# A Helical Minibinder on a Zinc Finger Domain, One Substitution at a Time

The target is a zinc finger CHC2-type domain-containing protein from Gammaproteobacteria bacterium, and the sequence shown may be one domain of it.

Target sequence: MSLAPIPQEFINELLARVDIVQLIDARVPLRKKGKNYIACCPFHAEKTPSFTVTPEKQFYYCFGCSVGGNALSFLMEYEKLSFVEAVYTSSATSKTSRI

Starting binder, the first baseline: HSSSEKRRIIMIISLMMELLDDMAGEGVNPAEVRKLKRNARKIRKSVDDDEKEALIALKKIARGIWEMIIEKDDVSDDVVDRVVDLMYMFR

Predicted structure:
Amino acid sequence: MSLAPIPQEFINELLARVDIVQLIDARVPLRKKGKNYIACCPFHAEKTPSFTVTPEKQFYYCFGCSVGGNALSFLMEYEKLSFVEAVYTSSATSKTSRI
Amino acid sequence: HSSSEKRRIIMIISLMMELLDDMAGEGVNPAEVRKLKRNARKIRKSVDDDEKEALIALKKIARGIWEMIIEKDDVSDDVVDRVVDLMYMFR
């Protein structure tokens, strides 16, 4: 919204509805390792996976290049989206979009 | 006088040593485990000299731990999850 900041409560509700694992896996194939998911990082070159997605925290982190964040920040960085575009895209990939 | 950063470094080393012992107990590369433990002990002795350098060196050890377990099918979920938690401490 160009005239007012988006409330933190709205952001929190959106993030609670989005499955970060499903959202990232659609773009960067993940494999399960323990309670986490892993891949080679999409933001720097590597052959050994150091990109992690933690469903319990709804957070990703790469311990090779130190990037990390939530589902919205992933979309903004990976697809070069504005905040508003990331909100729209994340809503479209909601794990319960029909309900 | 111990800084909060020094206390964090000592905690990382303690958790790392316990994790390395459990990895060896699960049969993960005992020779490399011994090498990494020696390196962690050296860092502990010199942490007062340069806390930033200590953290950089510890992060390299944590990466080595990760590389030992990432492709092994038979590492317990407990060990895997503790490695990820350890890496988060470097953020």
């Amino acid at each position: 919204m160009s005239l007012a900041p988006i409330p933190q409560e709205f952001i929190n509700e959106l993030l609670a509805r989005v499955d970060i694992v499903q959202l990232i896996d659609a773009r960067v194939p993940l494999r399960k390792k323990g309670k986490n998911y892993i891949a080679c990082c999409p933001f720097h070159a590597e052959k050994t996976p150091s990109f992690t997605v933690t469903p319990e925290k709804q957070f990703y982190y790469c311990f090779g290049c130190s990037v990390g964040g939530n589902a919205l920040s992933f979309l903004m960085e990976y697809e070069k989206l504005s905040f508003v575009e990331a909100v729209y895209t994340s809503s479209a990939t909601s794990k319960t979009s029909r309900i | 006088h111990s800084s909060s950063e020094k206390r964090r470094i000592i905690m990382i080393i303690s958790l790392m040593m316990e994790l390395l012992d459990d990895m060896a107990g699960e049969g993960v590369n005992p020779a490399e485990v011994r090498k990494l433990k020696r390196n962690a002990r050296k860092i502990r002795k010199s942490v007062d000299d340069d806390e930033k350098e200590a953290l950089i060196a510890l992060k390299k050890i944590a990466r080595g731990i990760w590389e030992m377990i990432i492709e092994k099918d038979d590492v317990s979920d407990d060990v895997v999850d503790r490695v990820v938690d350890l890496m988060y401490m470097f953020r």

Structures and binding effects alike are computed here, not measured, so experiments could tell a different story.

## Helix 3 and the far end of helix 4

What happens if arginine 63 to lysine is made in the binder's helix 3, keeping the positive charge but changing the side chain that carries it? Affinity is expected to stay about the same, so the baseline does not change. Arg63 only grazes the target, near Glu46, Thr48, Ser50, Phe63 and Gly64, and Lys63 has no lasting contact at all. Perhaps little changes because there is little contact to lose.

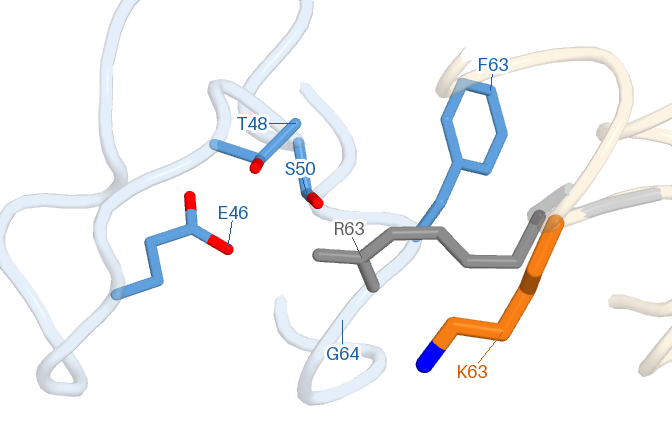
Arginine 63 to lysine, near the target's Glu46, Thr48, Ser50, Phe63 and Gly64, with the old side chain in gray, the new one in orange and the target's residues in blue. Only one of the repeated predictions is pictured each time, with dashes for its possible hydrogen bonds; only those that persist from model to model count as bonds in the text.

Near the end of helix 4, what does tyrosine 88 to proline do, trading a large aromatic ring for a small, rigid side chain? It is expected to enhance affinity, and the proline version becomes the baseline. Tyr88 hydrogen-bonds to the target's Thr54 and packs against Lys57, Phe59 and Tyr61; Pro88 keeps only Lys57 and Phe59. The whole binder also shifts. It loses Trp66's packing on Ile38 and the hydrogen bonds that the backbone at Ile69 and Ile70 makes with Lys33. In return, Arg63 hydrogen-bonds to the backbone of Gly64, Ile70 reaches Thr48, and Asp77 forms a salt bridge with Lys33. The gain probably comes from this new arrangement, since proline itself touches less than tyrosine did.

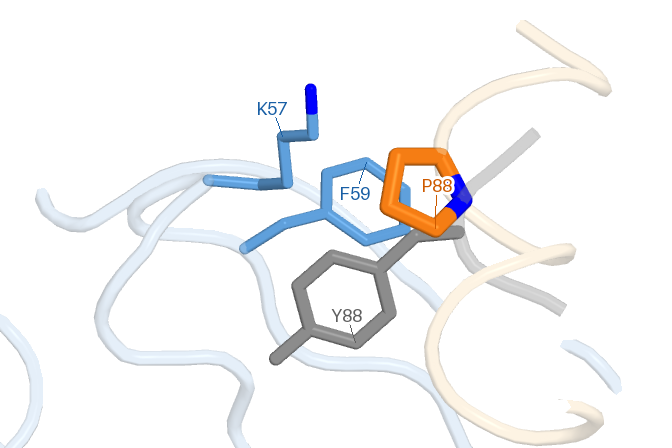
Tyrosine 88 to proline beside the target's Lys57 and Phe59, with the old binder laid onto the new pose.

Can more hydrophobic bulk help on both helices at once, with alanine 62 to methionine in helix 3 and valine 84 to leucine in helix 4? Together they are expected to reduce affinity, and the baseline stays. Both new side chains reach the target's Phe63: Met62 packs where Ala62 only brushed it, and Leu84 adds it to Val84's contacts with Asn36 and Thr52. Elsewhere, Ile70 loses Thr48, and Asp77 loses both its salt bridge with Lys33 and its packing on Gly34. Losing that charge pairing may outweigh the added packing, though the step cannot say which substitution is responsible.

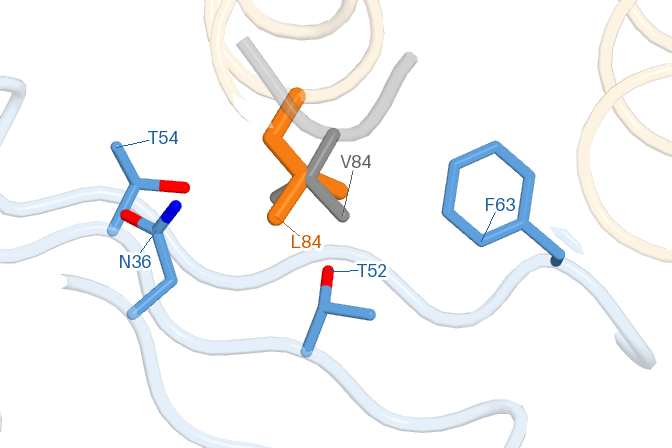
Valine 84 to leucine, with the target's Asn36, Thr52, Thr54 and Phe63.

## The strand from Lys33 to Asn36

What follows from isoleucine 70 to phenylalanine in helix 3 combined with aspartate 81 to asparagine in helix 4? This pair is expected to reduce affinity strongly, and it is set aside. Phe70 keeps Ile70's contact with the target's Thr48 and adds Pro49. Asn81 retains the hydrogen bonds to Asn36 and to the backbone of Lys35, along with packing on Lys35, but no longer packs on Gly34. So the contacts look nearly intact. One possible reason is the lost negative charge beside the target's lysines, but the two substitutions are not separated.

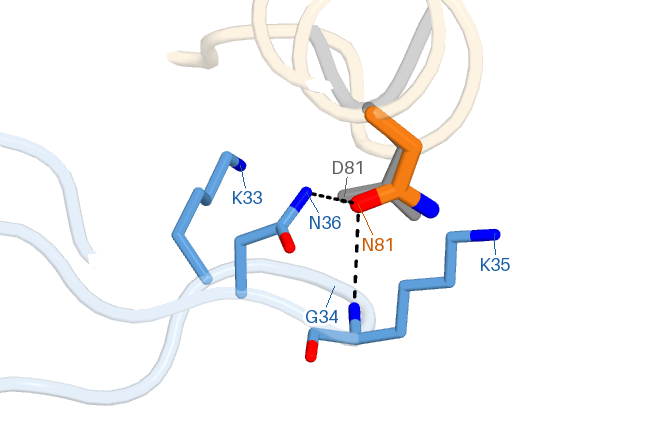
Aspartate 81 to asparagine, with the target's Lys33, Gly34, Lys35 and Asn36.

If leucine is one way to enlarge position 84 in helix 4, what about valine 84 to isoleucine, made alone? It is expected to enhance affinity, and Ile84 joins the baseline. Val84 and Ile84 pack on the same two target residues, Asn36 and Thr52, so the contacts do not explain the gain. The slightly larger hydrophobic side chain may simply cover them a little better.

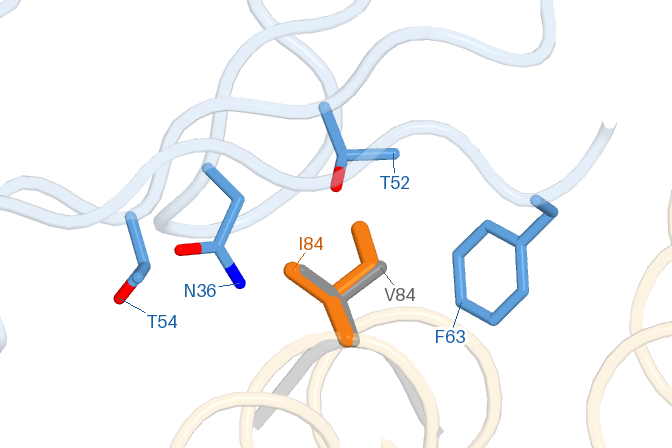
Valine 84 to isoleucine, with the target's Asn36, Thr52, Thr54 and Phe63.

How does the binder respond to lysine 59 to glutamate in helix 3 together with valine 80 to histidine in helix 4? The pair is expected to enhance affinity, and both are carried forward in the new baseline. Lys59 merely skims the target's Tyr61, whereas Glu59 hydrogen-bonds to it and packs against it. His80 packs on Lys33, just as Val80 did. There are losses too: Arg63 no longer packs on Gly64, and Trp66 gives up its hydrogen bond to the backbone of Pro49. The new hold on Tyr61 may more than repay them, but how much each substitution contributes is unknown.

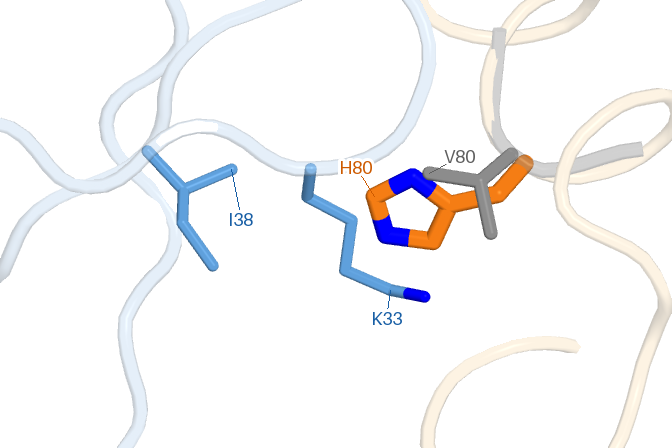
Valine 80 to histidine, beside the target's Lys33 and Ile38.

What if two acidic side chains go at once, through glutamate 59 to leucine in helix 3 and aspartate 77 to threonine in helix 4? Affinity is expected to fall, and the baseline is kept. Glu59's hydrogen bond and packing on the target's Tyr61 shrink to a glancing touch from Leu59. Asp77's salt bridge with Lys33 disappears, and Thr77 only just meets Gly34. Neither replacement carries a charge, which probably matters here, though the step leaves open which loss costs more.

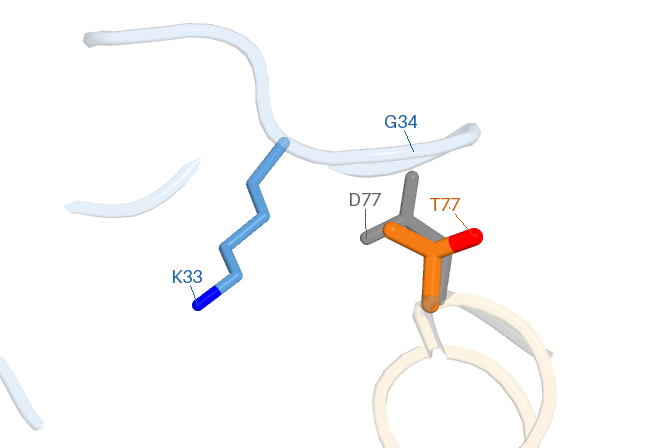
Aspartate 77 to threonine, next to the target's Lys33 and Gly34.

## The aromatic patch around Phe59, Tyr61 and Phe63

Both changes now fall on helix 4: what do valine 83 to leucine and proline 88 to tyrosine do together, the second restoring the starting residue? They are expected to reduce affinity strongly, and the baseline holds. Tyr88 gains a hydrogen bond to the target's Thr54 and packs on Lys57, Phe59, Tyr61 and Phe63, while Leu83 loses Val83's contact with Phe63. Trp66, Ile70 and Glu71 also pick up contacts around Pro49 and Ile38. Against this, Asp77 loses its salt bridge with Lys33 and Asp85 its hydrogen bond to Asn36. Those polar losses may outweigh the gains, but the blame cannot yet be divided.

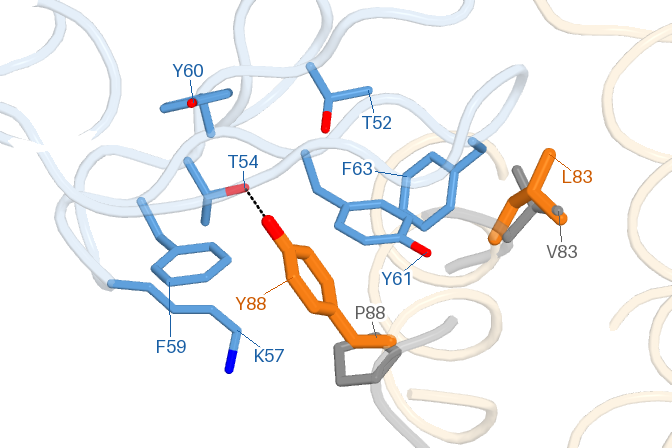
Valine 83 to leucine and proline 88 to tyrosine, with the old binder laid onto the new pose, near the target's Thr54, Lys57, Phe59, Tyr61 and Phe63.

And proline 88 to tyrosine with nothing else changed? By itself it is expected to reduce affinity strongly, so proline remains in the baseline. Tyr88 packs on the target's Lys57, Phe59, Tyr61 and Phe63, two more residues than Pro88 touches. Yet Glu59 loses its hydrogen bond to Tyr61, and both Trp66 and Val83 lose their packing on Phe63. New contacts from Trp66 and Ile70 to Pro49, and from Asp73 to Arg31, do not make up for it in the prediction. The bulky ring probably crowds out neighbors that already use this patch well.

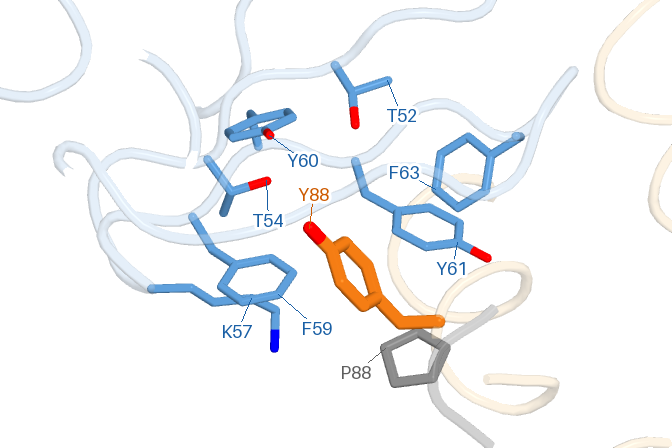
Proline 88 to tyrosine, with the old binder laid onto the new pose, near the target's Lys57, Phe59, Tyr61 and Phe63.

How much does the charge at position 59 in helix 3 matter, if glutamate 59 to glutamine leaves the size almost the same? A strong drop in affinity is expected, and glutamate stays. Gln59 has no lasting contact with the target, so the hydrogen bond and packing on Tyr61 are both gone; Arg63 regains packing on Gly64, which evidently is not enough in the model. The negative charge may help to hold the side chain in place.

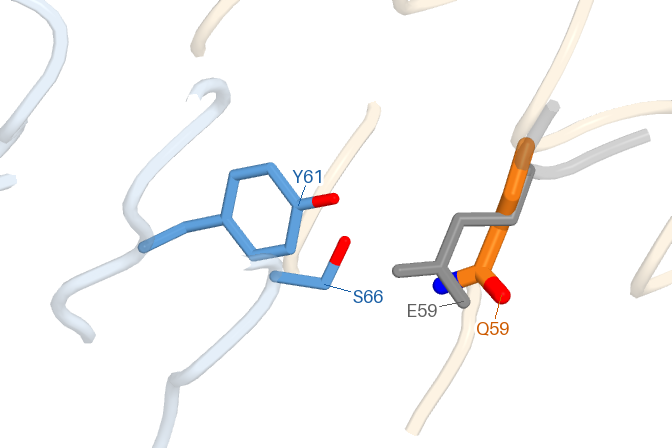
Glutamate 59 to glutamine, with the target's Tyr61 and Ser66.

What comes of a polar group in helix 3 and a very large ring in helix 4, through isoleucine 70 to glutamine and isoleucine 84 to tryptophan? The pair is expected to reduce affinity strongly and is not kept. In the baseline, Ile70 lightly touches the target's Thr48 and Ile84 packs on Asn36 and Thr52. For the variant, the model cannot settle on a trustworthy placement, so there are no new contacts to read. Tryptophan may be too large for the space that isoleucine fills, but glutamine could share the blame.

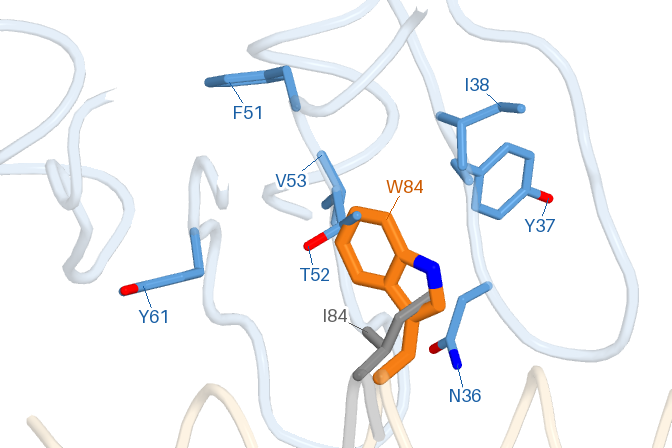
Isoleucine 84 to tryptophan, with the variant laid onto the earlier design's pose, near the target's Asn36, Ile38, Thr52 and Tyr61.

Does tyrosine at 88 fare differently when the binder's own lysine 35 to arginine, in helix 2, accompanies proline 88 to tyrosine? Affinity is again expected to drop strongly, and the baseline stands. Binder residue 35 has no lasting contact with the target in either form. Tyr88 packs on Lys57, Tyr61 and Phe63, but Glu59's hydrogen bond to Tyr61 is lost, as is the packing of Trp66 and Val83 on Phe63. Fresh contacts from Trp66 and Ile70 around Thr48 and Pro49 do not offset this. The pattern resembles tyrosine 88 alone, which suggests the same crowding.

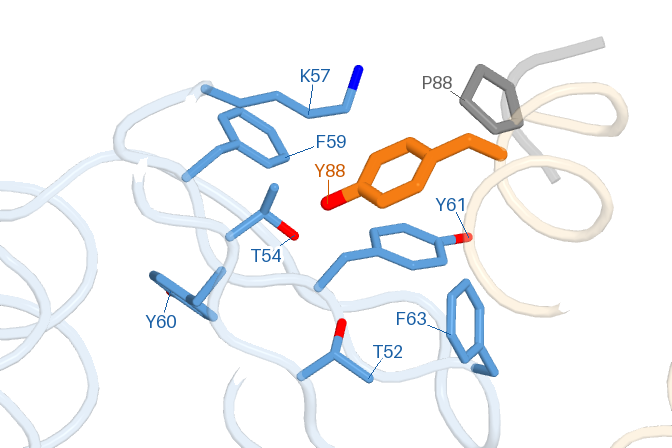
Proline 88 to tyrosine, with the old binder laid onto the new pose, near the target's Lys57, Phe59, Tyr61 and Phe63.

## Charged ends and outer edges

Back at the start of helix 4, what does aspartate 77 to serine do on its own? It is expected to reduce affinity, and aspartate is retained. The salt bridge with the target's Lys33 goes, and packing on Gly34 thins to a light touch, while Ile70 gains contact with Thr48. Serine has no charge to offer a lysine, which probably accounts for the loss.

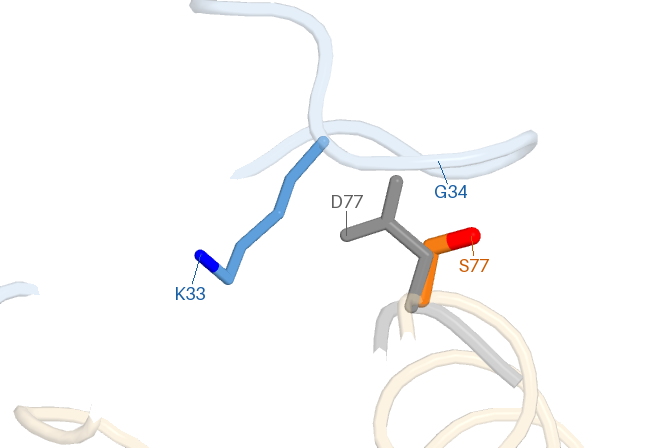
Aspartate 77 to serine, next to the target's Lys33 and Gly34.

Would an aromatic pair on helix 4 do better, with histidine 80 to phenylalanine and proline 88 to tyrosine? A strong reduction in affinity is expected, leaving the baseline as it is. Phe80 keeps the contact with the target's Lys33 and adds Ile38. Tyr88 packs on Lys57 and Phe59 and hydrogen-bonds to Phe59's backbone. However, Asp77 loses its salt bridge with Lys33 and Asp85 its hydrogen bond to Asn36. Those losses may explain the drop, and since tyrosine 88 does as badly alone, the step says little about phenylalanine 80.

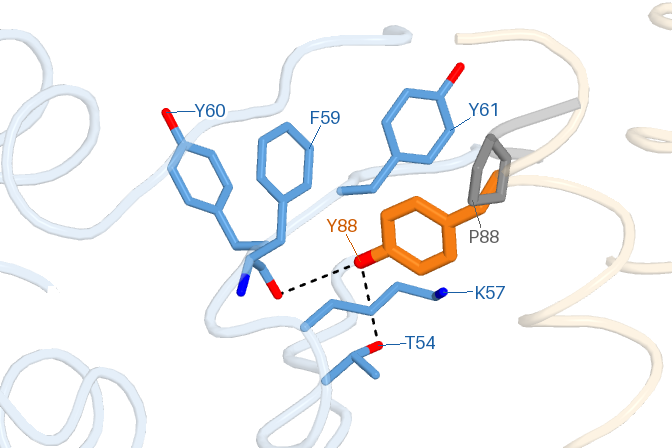
Proline 88 to tyrosine, with the old binder laid onto the new pose, near the target's Thr54, Lys57, Phe59 and Tyr61.

What about the binder's last residue, in the loop after helix 4, with arginine 91 to glutamine? Affinity is expected to remain about the same, and arginine stays. Arg91 has no lasting contact in this baseline, while Gln91 packs on the target's Phe59. A contact at the chain's loose end may be worth little.

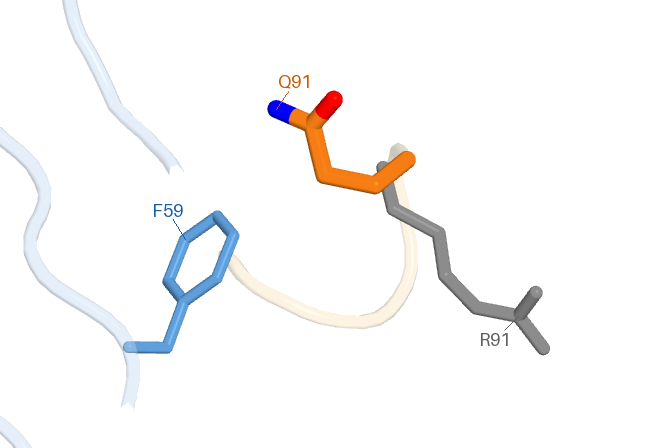
Arginine 91 to glutamine, beside the target's Phe59.

Position 63 in helix 3 tolerated lysine in the starting design; how does it take arginine 63 to serine now? This substitution is expected to reduce affinity, so the baseline keeps arginine. In the current pose, Arg63 hydrogen-bonds to the backbone of the target's Phe63 and also packs on that residue. Ser63 keeps the hydrogen bond but loses the packing, probably because it is too small to cover the ring.

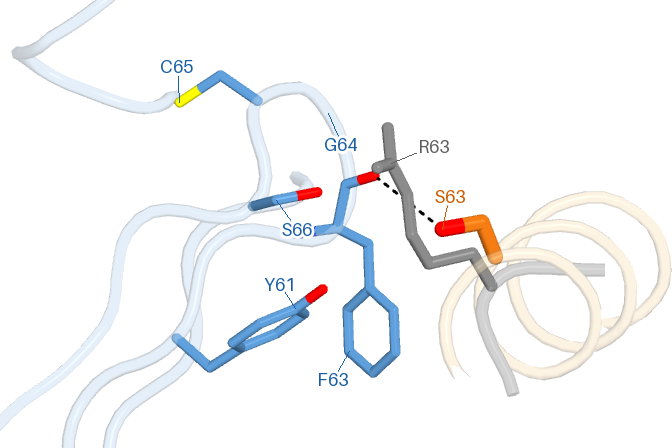
Arginine 63 to serine, near the target's Tyr61, Phe63, Gly64, Cys65 and Ser66.

What if the charge is reversed in helix 3 and an acid is lengthened in helix 4, by glutamate 59 to arginine and aspartate 81 to glutamate? Together they are expected to reduce affinity strongly, and neither is adopted. The baseline's Glu59 holds the target's Tyr61, and its Asp81 contacts Gly34, Lys35 and Asn36. The variant has no dependable modelled placement, so its contacts cannot explain the result. Arginine's opposite charge is one plausible cause, but the longer acid is not cleared.

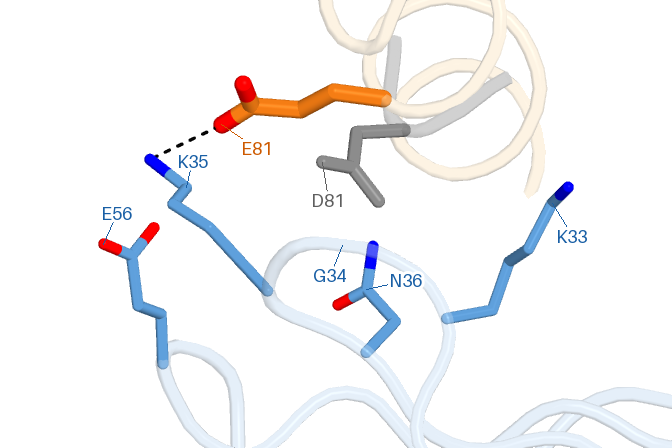
Aspartate 81 to glutamate, with the target's Lys33, Gly34, Lys35, Asn36 and Glu56.

And lysine 60 to arginine, next door in helix 3? Affinity is expected to be about the same, and the baseline is unchanged. Neither side chain has a lasting contact with the target, and both are positively charged, so little difference would be expected.

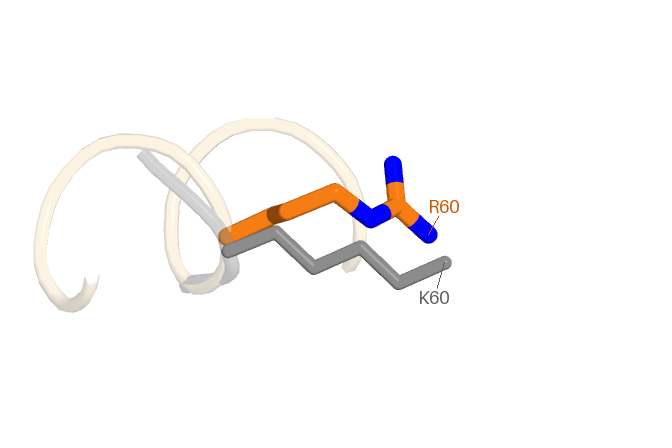
Lysine 60 to arginine, with no target residue close enough to be drawn.

The best design overall is therefore the baseline carrying glutamate 59, histidine 80, isoleucine 84 and proline 88, which is predicted to bind far more strongly than the start.

Final binder: HSSSEKRRIIMIISLMMELLDDMAGEGVNPAEVRKLKRNARKIRKSVDDDEKEALIALEKIARGIWEMIIEKDDVSDDVHDRVIDLMPMFR

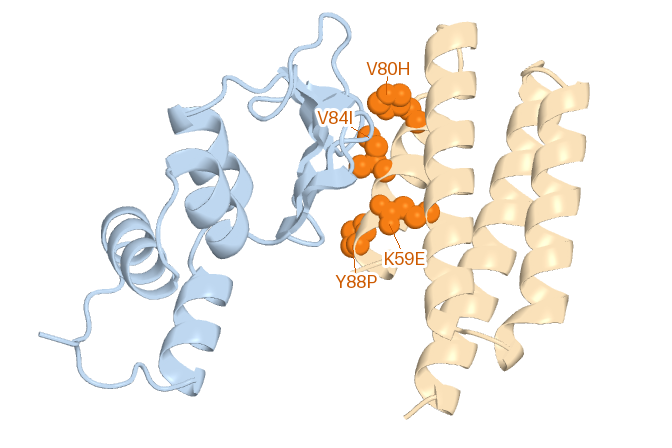
The whole final complex, with the target in pale blue, the binder in pale orange, and the side chains that differ from the start as orange spheres.

## What this target wants from a binder

The predictions favor acids facing the target's Lys33 to Asn36 strand. Aspartate 77 is the clearest case: serine alone is expected to weaken binding, and threonine does no better in a pair. Aspartate 81 and Asp85 also contact this strand, but 81 is changed only in pairs and 85 never, so their worth is less certain.

At position 59, the predictions favor glutamate, which holds the target's Tyr61. Glutamine alone is strongly disfavored, and leucine and arginine fare poorly in pairs.

Around Phe63, arginine 63 offers useful cover that serine lacks, while Trp66, Val83 and Met87 add hydrophobic packing that is never tested in isolation. At position 84, a mid-sized hydrophobic side chain suits Asn36 and Thr52: isoleucine is favored over valine, while leucine and tryptophan appear only in losing pairs.

At position 88, compact proline is favored, and tyrosine is best avoided, however many contacts it makes. Histidine 80 arrives alongside glutamate 59, so its own value is unknown. Binder positions 60 and 91 seem permissive to the one change each receives.

The broader lesson is to judge a new contact by what it displaces: here, the predictions favor keeping well-placed charges and snug packing over adding bulk.